Designing a small helical binder for ribosomal protein eL30

The surface our binder covers is mostly helical, with exposed tyrosine, leucine and methionine side chains, glutamates among them and a lysine in an adjoining loop. It belongs to eL30, a protein of the eukaryotic large ribosomal subunit.

Here is the target: MVATKKTKKSLESINSRLQLVMKSGKYVLGYKQTLKMIRHGKVKLVILANNCPALRKSEVEYYAMLAKTGVHHYSGNNIELGTACGKYYRVCTLAIIDPGDSDIIRNMPEQTGEK

And here is our 77-residue starting binder: GDDIDDLLDELERLVRELFRIDPNDEDFRELLRRAVAILHALLENADDGGFSDEQEKMLVKMLRMFKAIIRIYRERN

A model of the two together, with the target as the first chain:
């Protein structure tokens, strides 16, 4: 087993942890708010949908690298990520400020080693 | 326009130079500072729109190269 892949099992695990962040933690949604919070050093983890546009993705990765903020590349698209966030709209980019009761920061798959 | 292409050309030149010199060279930090300033100016202009597809592809390339440079610089420490 390598970096990704596990199918539904991996996605279900991250979705459950993400839902708990939405319920008990602090976060911002969207590209501009995510960049703003990354630059201010407020972000614990960034999540990017698998269909995030290349420039937007690269810019977020760059600023996250500067801030030493972890980035998780979500295996689903912006519709699936939006649904996982409990939203009726697409979410391409999301920043977690405070995970609340979620262990998403501690148990982040695919986060390790990549900066 | 022409200003964006000029900035991209200068950024590419600085990035190539940063890959050639030793991270411990006293000029490295100053060249990096200049390159970062240009990159951030380009990113601000990209947020306003008006970049062509080709200009956006070049900016993505520069961001990837910057990521590699920053890793090399941090590993020196």
């Amino acid at each position: 087993m390598v970096a990704t892949k596990k199918t539904k099992k991996s996605l279900e695990s991250i979705n459950s942890r993400l839902q708990l962040v939405m319920k008990s933690g602090k976060y911002v949604l969207g590209y501009k708010q995510t960049l703003k919070m990354i630059r201010h050093g407020k972000v614990k983890l960034v999540i990017l949908a698998n269909n995030c546009p290349a420039l937007r993705k690269s810019e977020v990765e760059y600023y996250a690298m500067l801030a030493k903020t972890g980035v998780h590349h979500y295996s689903g698209n912006n519709i699936e990520l939006g649904t996982a966030c409990g939203k009726y709209y697409r979410v391409c980019t999301l920043a977690i400020i405070d995970p609340g009761d979620s262990d998403i920061i501690r148990n982040m798959p695919e986060q390790t080693g990549e900066k | 326009g022409d200003d964006i292409d000029d900035l991209l050309d200068e950024l590419e030149r600085l990035v190539r130079e940063l890959f050639r010199i030793d991270p411990n060279d006293e000029d490295f930090r100053e060249l990096l500072r200049r390159a970062v300033a240009i990159l951030h100016a380009l990113l601000e202009n990209a947020d306003d729109g008006g970049f062509s597809d080709e200009q956006e592809k070049m900016l993505v390339k520069m961001l990837r190269m910057f990521k590699a440079i920053i890793r090399i610089y941090r590993e020196r420490n």

The binder's second and third helices lie against the target from Ala54 to Lys68, and also reach target Tyr31. Every structure and binding outcome here is computed, not measured. Each step mutates the baseline, our best design so far, and mutations carry forward only when they improve on it.

1. We begin in the binder's third helix with Ile70 to Val, where isoleucine rests on target Met65. This may render the binder less potent, the prediction says. Valine still reaches Met65, but with one carbon fewer it may fit less snugly.

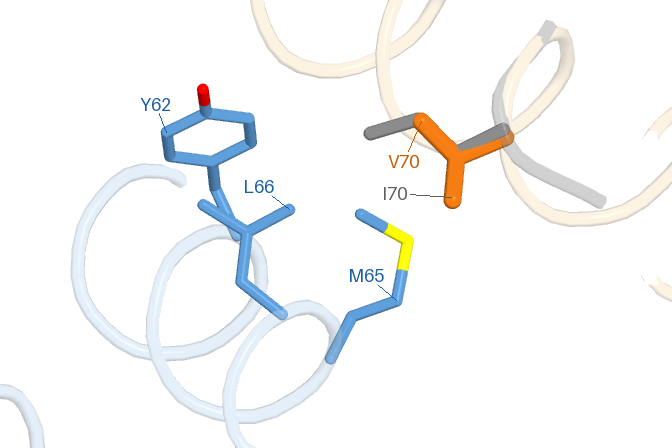
Ile70 to Val, with the old side chain gray, the new one orange, and target Tyr62, Met65 and Leu66 blue. Only one of the repeated predictions is pictured each time, with dashes for its possible hydrogen bonds; a bond that most other predictions lack is treated as absent in the text.

2. Now Ile70 to Val comes with Val36 to Ala, in the second helix, where valine grazes target Tyr62. Following these mutations, the binder is predicted to bind more tightly, and we keep both. Ala36 has no lasting contact, Val70 stays on target Met65, and binder Lys67 gains target Tyr62. Since Val70 alone does worse, Ala36 makes the difference, perhaps by letting the helices settle.

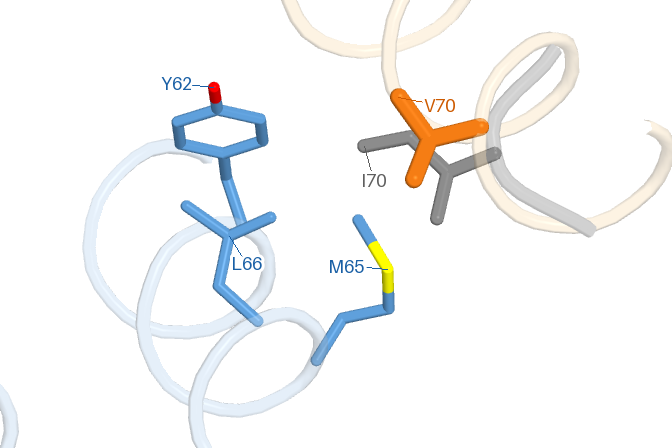
Ile70 to Val beside target Tyr62, Met65 and Leu66.

3. Arg71 to Val replaces a third-helix residue that touches target Met65 and forms a salt bridge with target Glu114. On this prediction, binding would be about the same, so Arg71 stays. Valine retains Met65, suggesting that the salt bridge adds little.

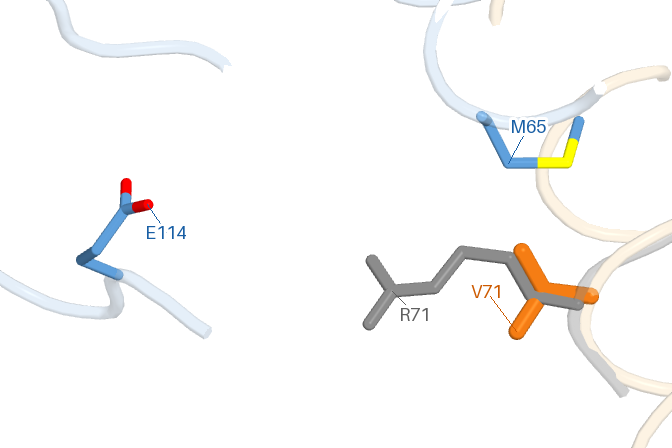
Arg71 to Val with target Met65 and Glu114.

4. Next come Leu59 to Lys and Leu63 to Tyr, in the third helix. The first leucine touches target Leu55, the second target Ser58, Glu59 and Tyr62. The pair greatly weakens predicted binding. No reliable pose emerges; the added charge, the added bulk or both may disrupt close packing.

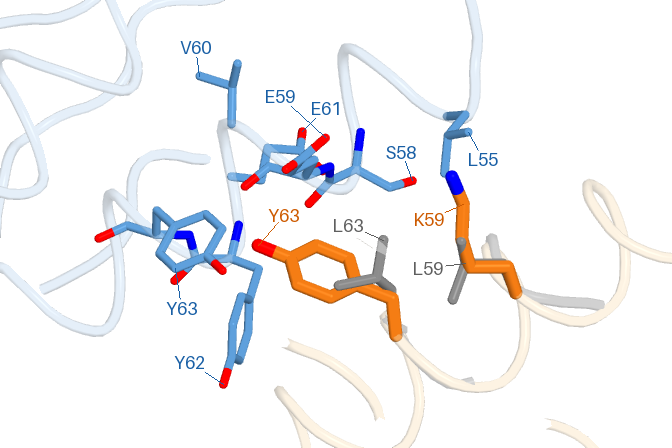
Leu63 to Tyr and Leu59 to Lys, laid onto the earlier pose near target Leu55, Ser58, Glu59 and Tyr62.

5. His40 to Leu comes with Val70 to Met. The second-helix histidine leans on target Tyr62 and hydrogen-bonds to it, while the valine meets target Met65. Together they may render the binder far less potent, by this calculation. The model cannot place it with confidence, so the missing hydrogen bond and crowding at position 70 are only suspects.

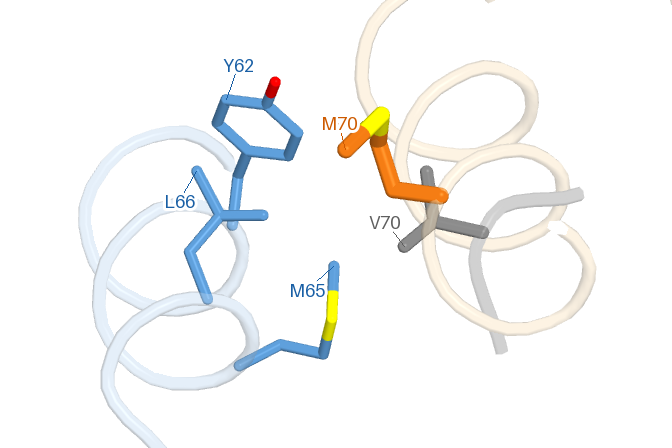
Val70 to Met near target Tyr62, Met65 and Leu66.

6. Leu43 to His changes a second-helix residue nestled against target Glu59, Tyr62 and Tyr63. Following this mutation, the binder is expected to bind much less tightly. Its placement becomes uncertain, plausibly because a polar ring is a poor substitute for leucine against the tyrosines.

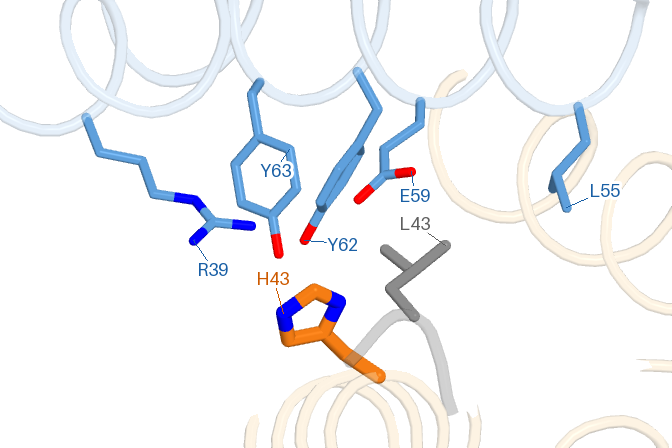
Leu43 to His, overlaid on the earlier pose near target Glu59, Tyr62 and Tyr63.

7. Phe66 to Tyr adds a hydroxyl to a third-helix ring lying on target Tyr62. On this prediction, it would make binding much weaker. Tyrosine touches target Tyr62 and Met65, but other contacts go, including binder Arg74's hydrogen bond to the backbone of target Leu66. Accommodating the hydroxyl may shift the helix.

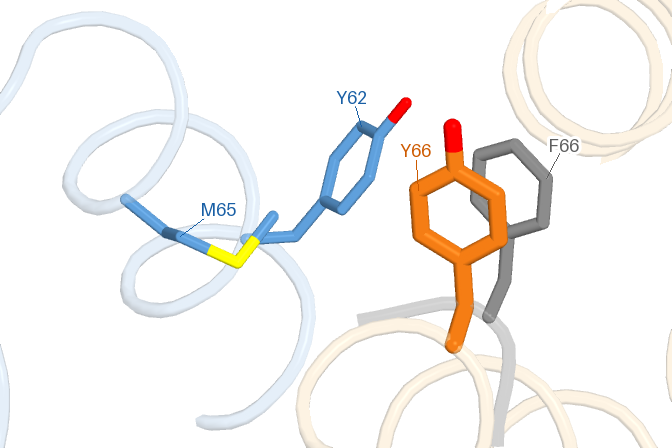
Phe66 to Tyr with target Tyr62 and Met65.

8. Now take Val60 to Lys and Glu75 to Lys, both in the third helix. The valine covers target Ala54 and Leu55; the glutamate has no regular partner on the target. The pair sharply weakens predicted binding. There is no dependable pose; charge on that nonpolar patch is a plausible cause, though neither mutation is tested alone.

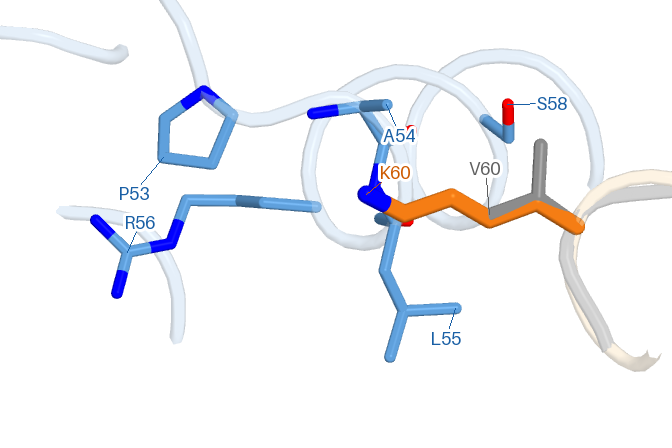
Val60 to Lys, placed on the earlier pose beside target Ala54, Leu55 and Ser58.

9. Lys67 to Met alters a third-helix residue that lies across target Tyr62 and Met65 and forms a salt bridge with target Glu61. The model suggests this may render the binder more potent, and it becomes the baseline. Methionine packs against those same residues, probably supplying the nonpolar contact without the cost of partly burying a charge.

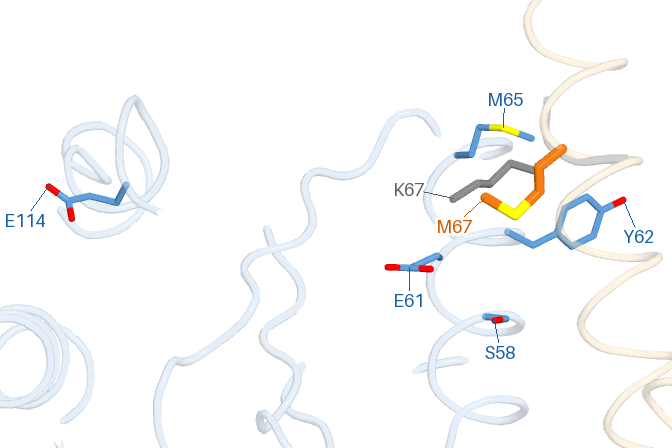
Lys67 to Met among target Glu61, Tyr62 and Met65.

10. We pair Leu43 to Phe with Phe66 to Ile. The leucine currently touches target Glu59 and Tyr63, the phenylalanine target Tyr62. Following these mutations, the binder is predicted to hold less tightly. Both replacements keep those partners, but binder His40 and Asp47 lose their hydrogen bonds to target Tyr62 and Tyr31, so the second helix may be displaced.

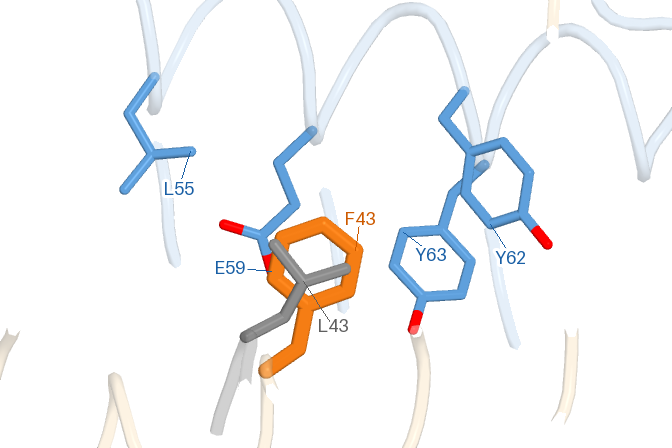
Leu43 to Phe with target Leu55, Glu59, Tyr62 and Tyr63.

11. Asp25 to Ser changes a loop residue with no stable target contact, while Phe66 to Met replaces the ring on target Tyr62. On this prediction, binding would be stronger, and both carry forward. Ser25 remains unengaged and Met66 only brushes Tyr62, but binder His40 gains target Tyr63 and binder Arg74 gains target Lys68. A flexible methionine may let its neighbors settle, though we cannot divide the credit.

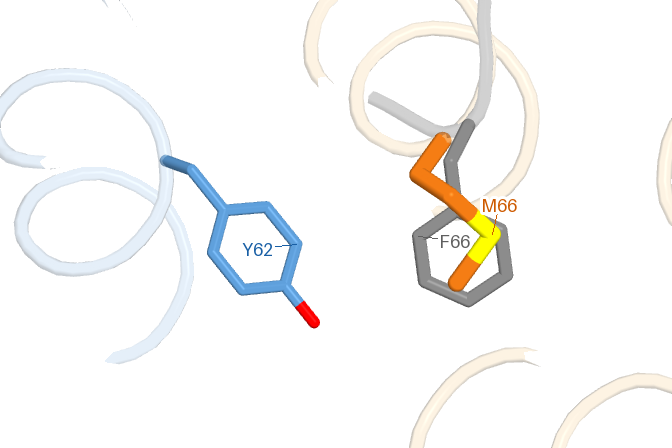
Phe66 to Met beside target Tyr62.

12. Asp47 to Glu lengthens a second-helix residue that hydrogen-bonds to target Tyr31 and sits near target Glu59. It has essentially no effect on predicted binding, so Asp47 stays. Packing against Tyr31 may compensate for the lost bond, and the like charges remain close.

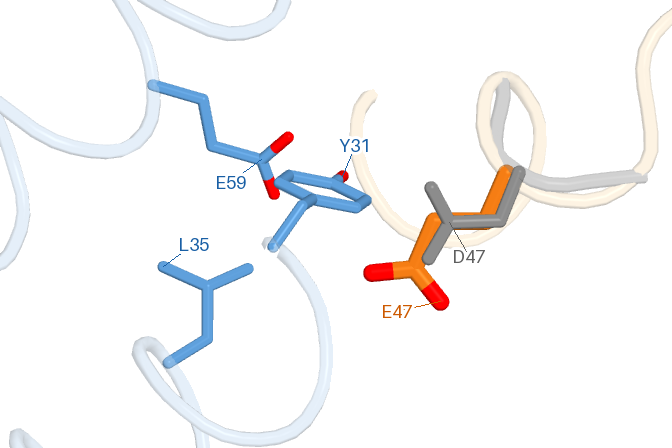
Asp47 to Glu with target Tyr31, Leu35 and Glu59.

13. Leu39 to Arg and Leu63 to Phe change leucines that meet target Tyr62 from the second and third helices. In the model, they may render the binder far less potent. Arginine hydrogen-bonds to target Tyr62 and Tyr63, and phenylalanine adds target Leu55, yet binder His40 loses both tyrosines. The larger side chains may crowd it out.

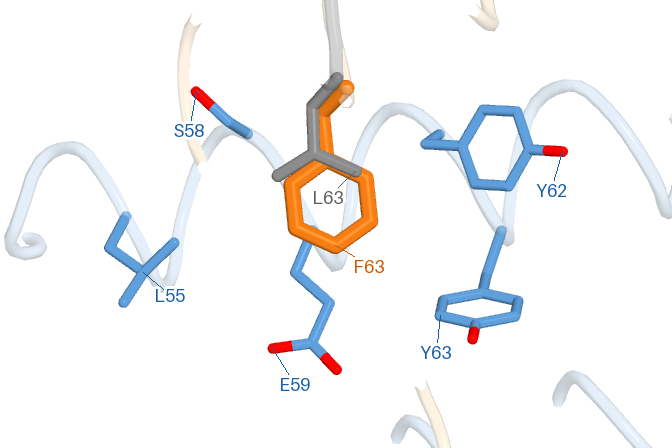
Leu63 to Phe among target Leu55, Ser58, Glu59 and Tyr62.

14. Asp2 to Gly sits in the first helix, where aspartate makes no sustained target contact. Following this mutation, the binder is expected to bind about as tightly as the baseline, which stands. Glycine makes none either, presumably being too far away.

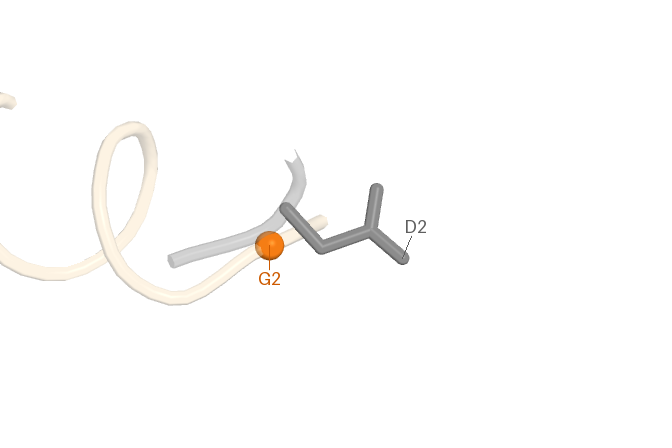
Asp2 to Gly, with no target residue near enough to draw.

15. Glu56 to Leu and Val70 to Ala lie toward opposite ends of the third helix. The glutamate touches target Leu55, the valine target Met65 and Leu66. The pair greatly weakens computed binding. Both replacements merely skim those partners, and binder His40 loses target Tyr62 and Tyr63, suggesting that looser packing unsettles the neighboring helix too.

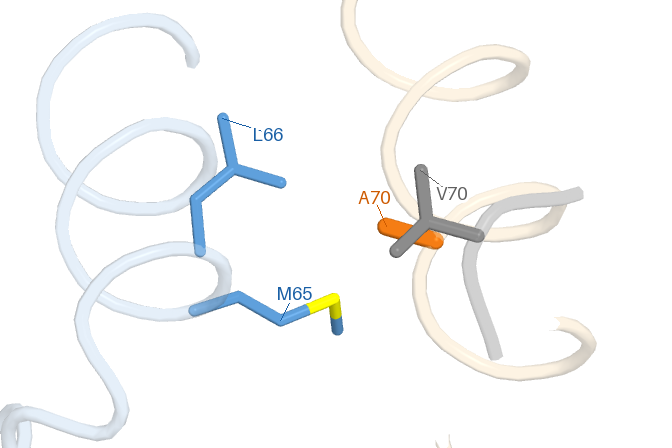
Val70 to Ala with target Met65 and Leu66.

16. Next are Met66 to Ala and Val70 to Gln. The methionine grazes target Tyr62, and the valine rests on target Met65 and Leu66. These may render the binder less potent, according to the model. Alanine packs against Tyr62 and glutamine keeps valine's partners, so the contacts do not explain the loss. A polar amide may suit that greasy patch poorly.

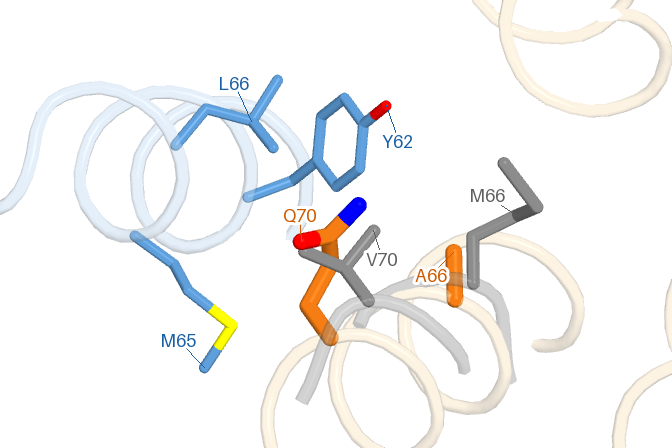
Val70 to Gln and Met66 to Ala near target Tyr62, Met65 and Leu66.

17. Leu39 to Val and Leu63 to Met return us to the leucines on target Tyr62. Following these mutations, the binder is predicted to bind less tightly. Both positions keep their partners, but binder His40 leaves Tyr62 and hydrogen-bonds to target Tyr63 instead. Shape seems to matter even among nonpolar side chains.

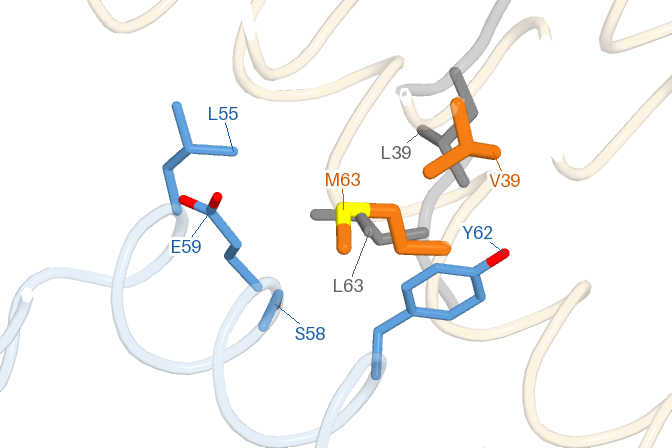
Leu63 to Met and Leu39 to Val with target Leu55, Ser58, Glu59 and Tyr62.

18. Leu39 to Phe and His40 to Ala change neighbors on target Tyr62, the histidine also touching target Tyr63. On this prediction, they would make binding far weaker. Only glancing contacts remain at these positions, and binder Asp47 loses its hydrogen bond to target Tyr31. The second helix probably sits less well.

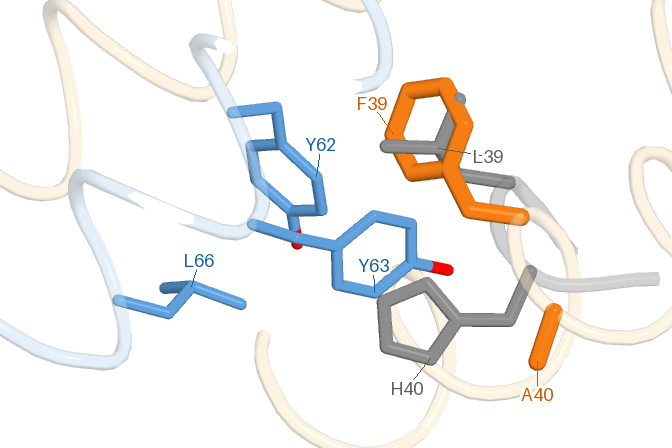
His40 to Ala and Leu39 to Phe near target Tyr62, Tyr63 and Leu66.

19. Met66 to Lys comes with Arg74 to Ala. The methionine brushes target Tyr62; the arginine, late in the third helix, hydrogen-bonds to the backbone of target Met65 and Leu66 and leans on target Lys68. The pair severely weakens predicted binding. Lysine gains a hydrogen bond to Tyr62, but alanine has no lasting contact. The lost backbone bonds, a partly buried lysine or both could be responsible.

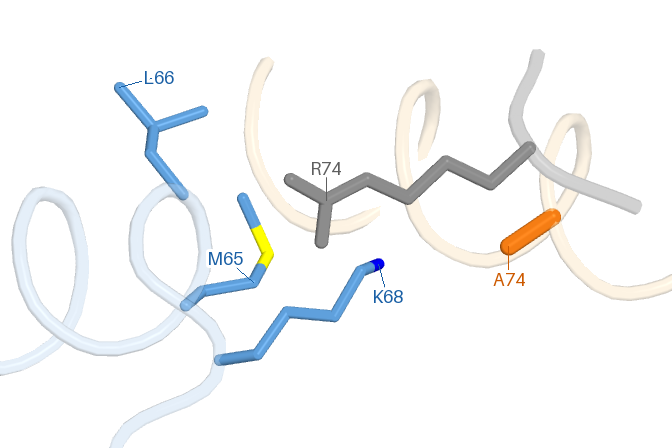
Arg74 to Ala with target Met65, Leu66 and Lys68.

Our best design is therefore the one from step 11, carrying Asp25 to Ser, Val36 to Ala, Phe66 to Met, Lys67 to Met and Ile70 to Val. It has a confidently modelled interface and is predicted to bind far better than the start.

Here is its sequence: GDDIDDLLDELERLVRELFRIDPNSEDFRELLRRAAAILHALLENADDGGFSDEQEKMLVKMLRMMMAIVRIYRERN

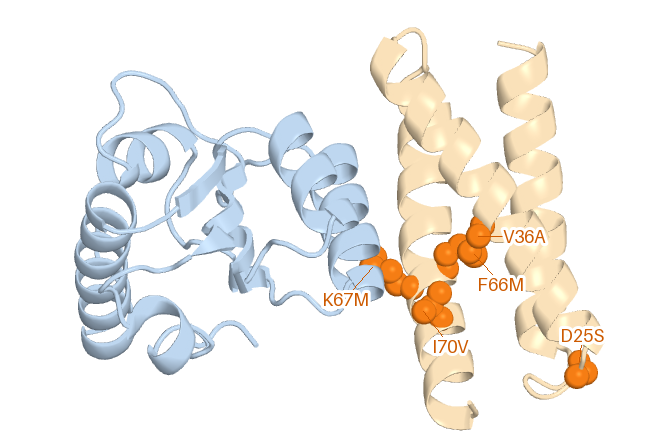
The final complex, with the target pale blue, the binder pale orange and side chains that differ from the start as orange spheres.

So what does this target want? The predictions favor closely fitted nonpolar side chains around target Tyr62 and Tyr63: binder Leu39, Leu43 and Leu63, with methionine rather than lysine at 67. Nearby they favor a small residue at 36 and, with less certain credit, methionine at 66. Binder Leu59 and Val60 cover target Leu55, while binder Val70, in company with Ala36, suits target Met65 and Leu66.

They also favor keeping the hydrogen bonds from binder His40 to target Tyr62 and from binder Arg74 to the target backbone. They disfavor histidine at 43 and tyrosine at 66 and, on the evidence of paired mutations, lysine at 59 or 60 and extra bulk at 39 or 63. Above all, avoid gaining a new contact at the expense of those already in place.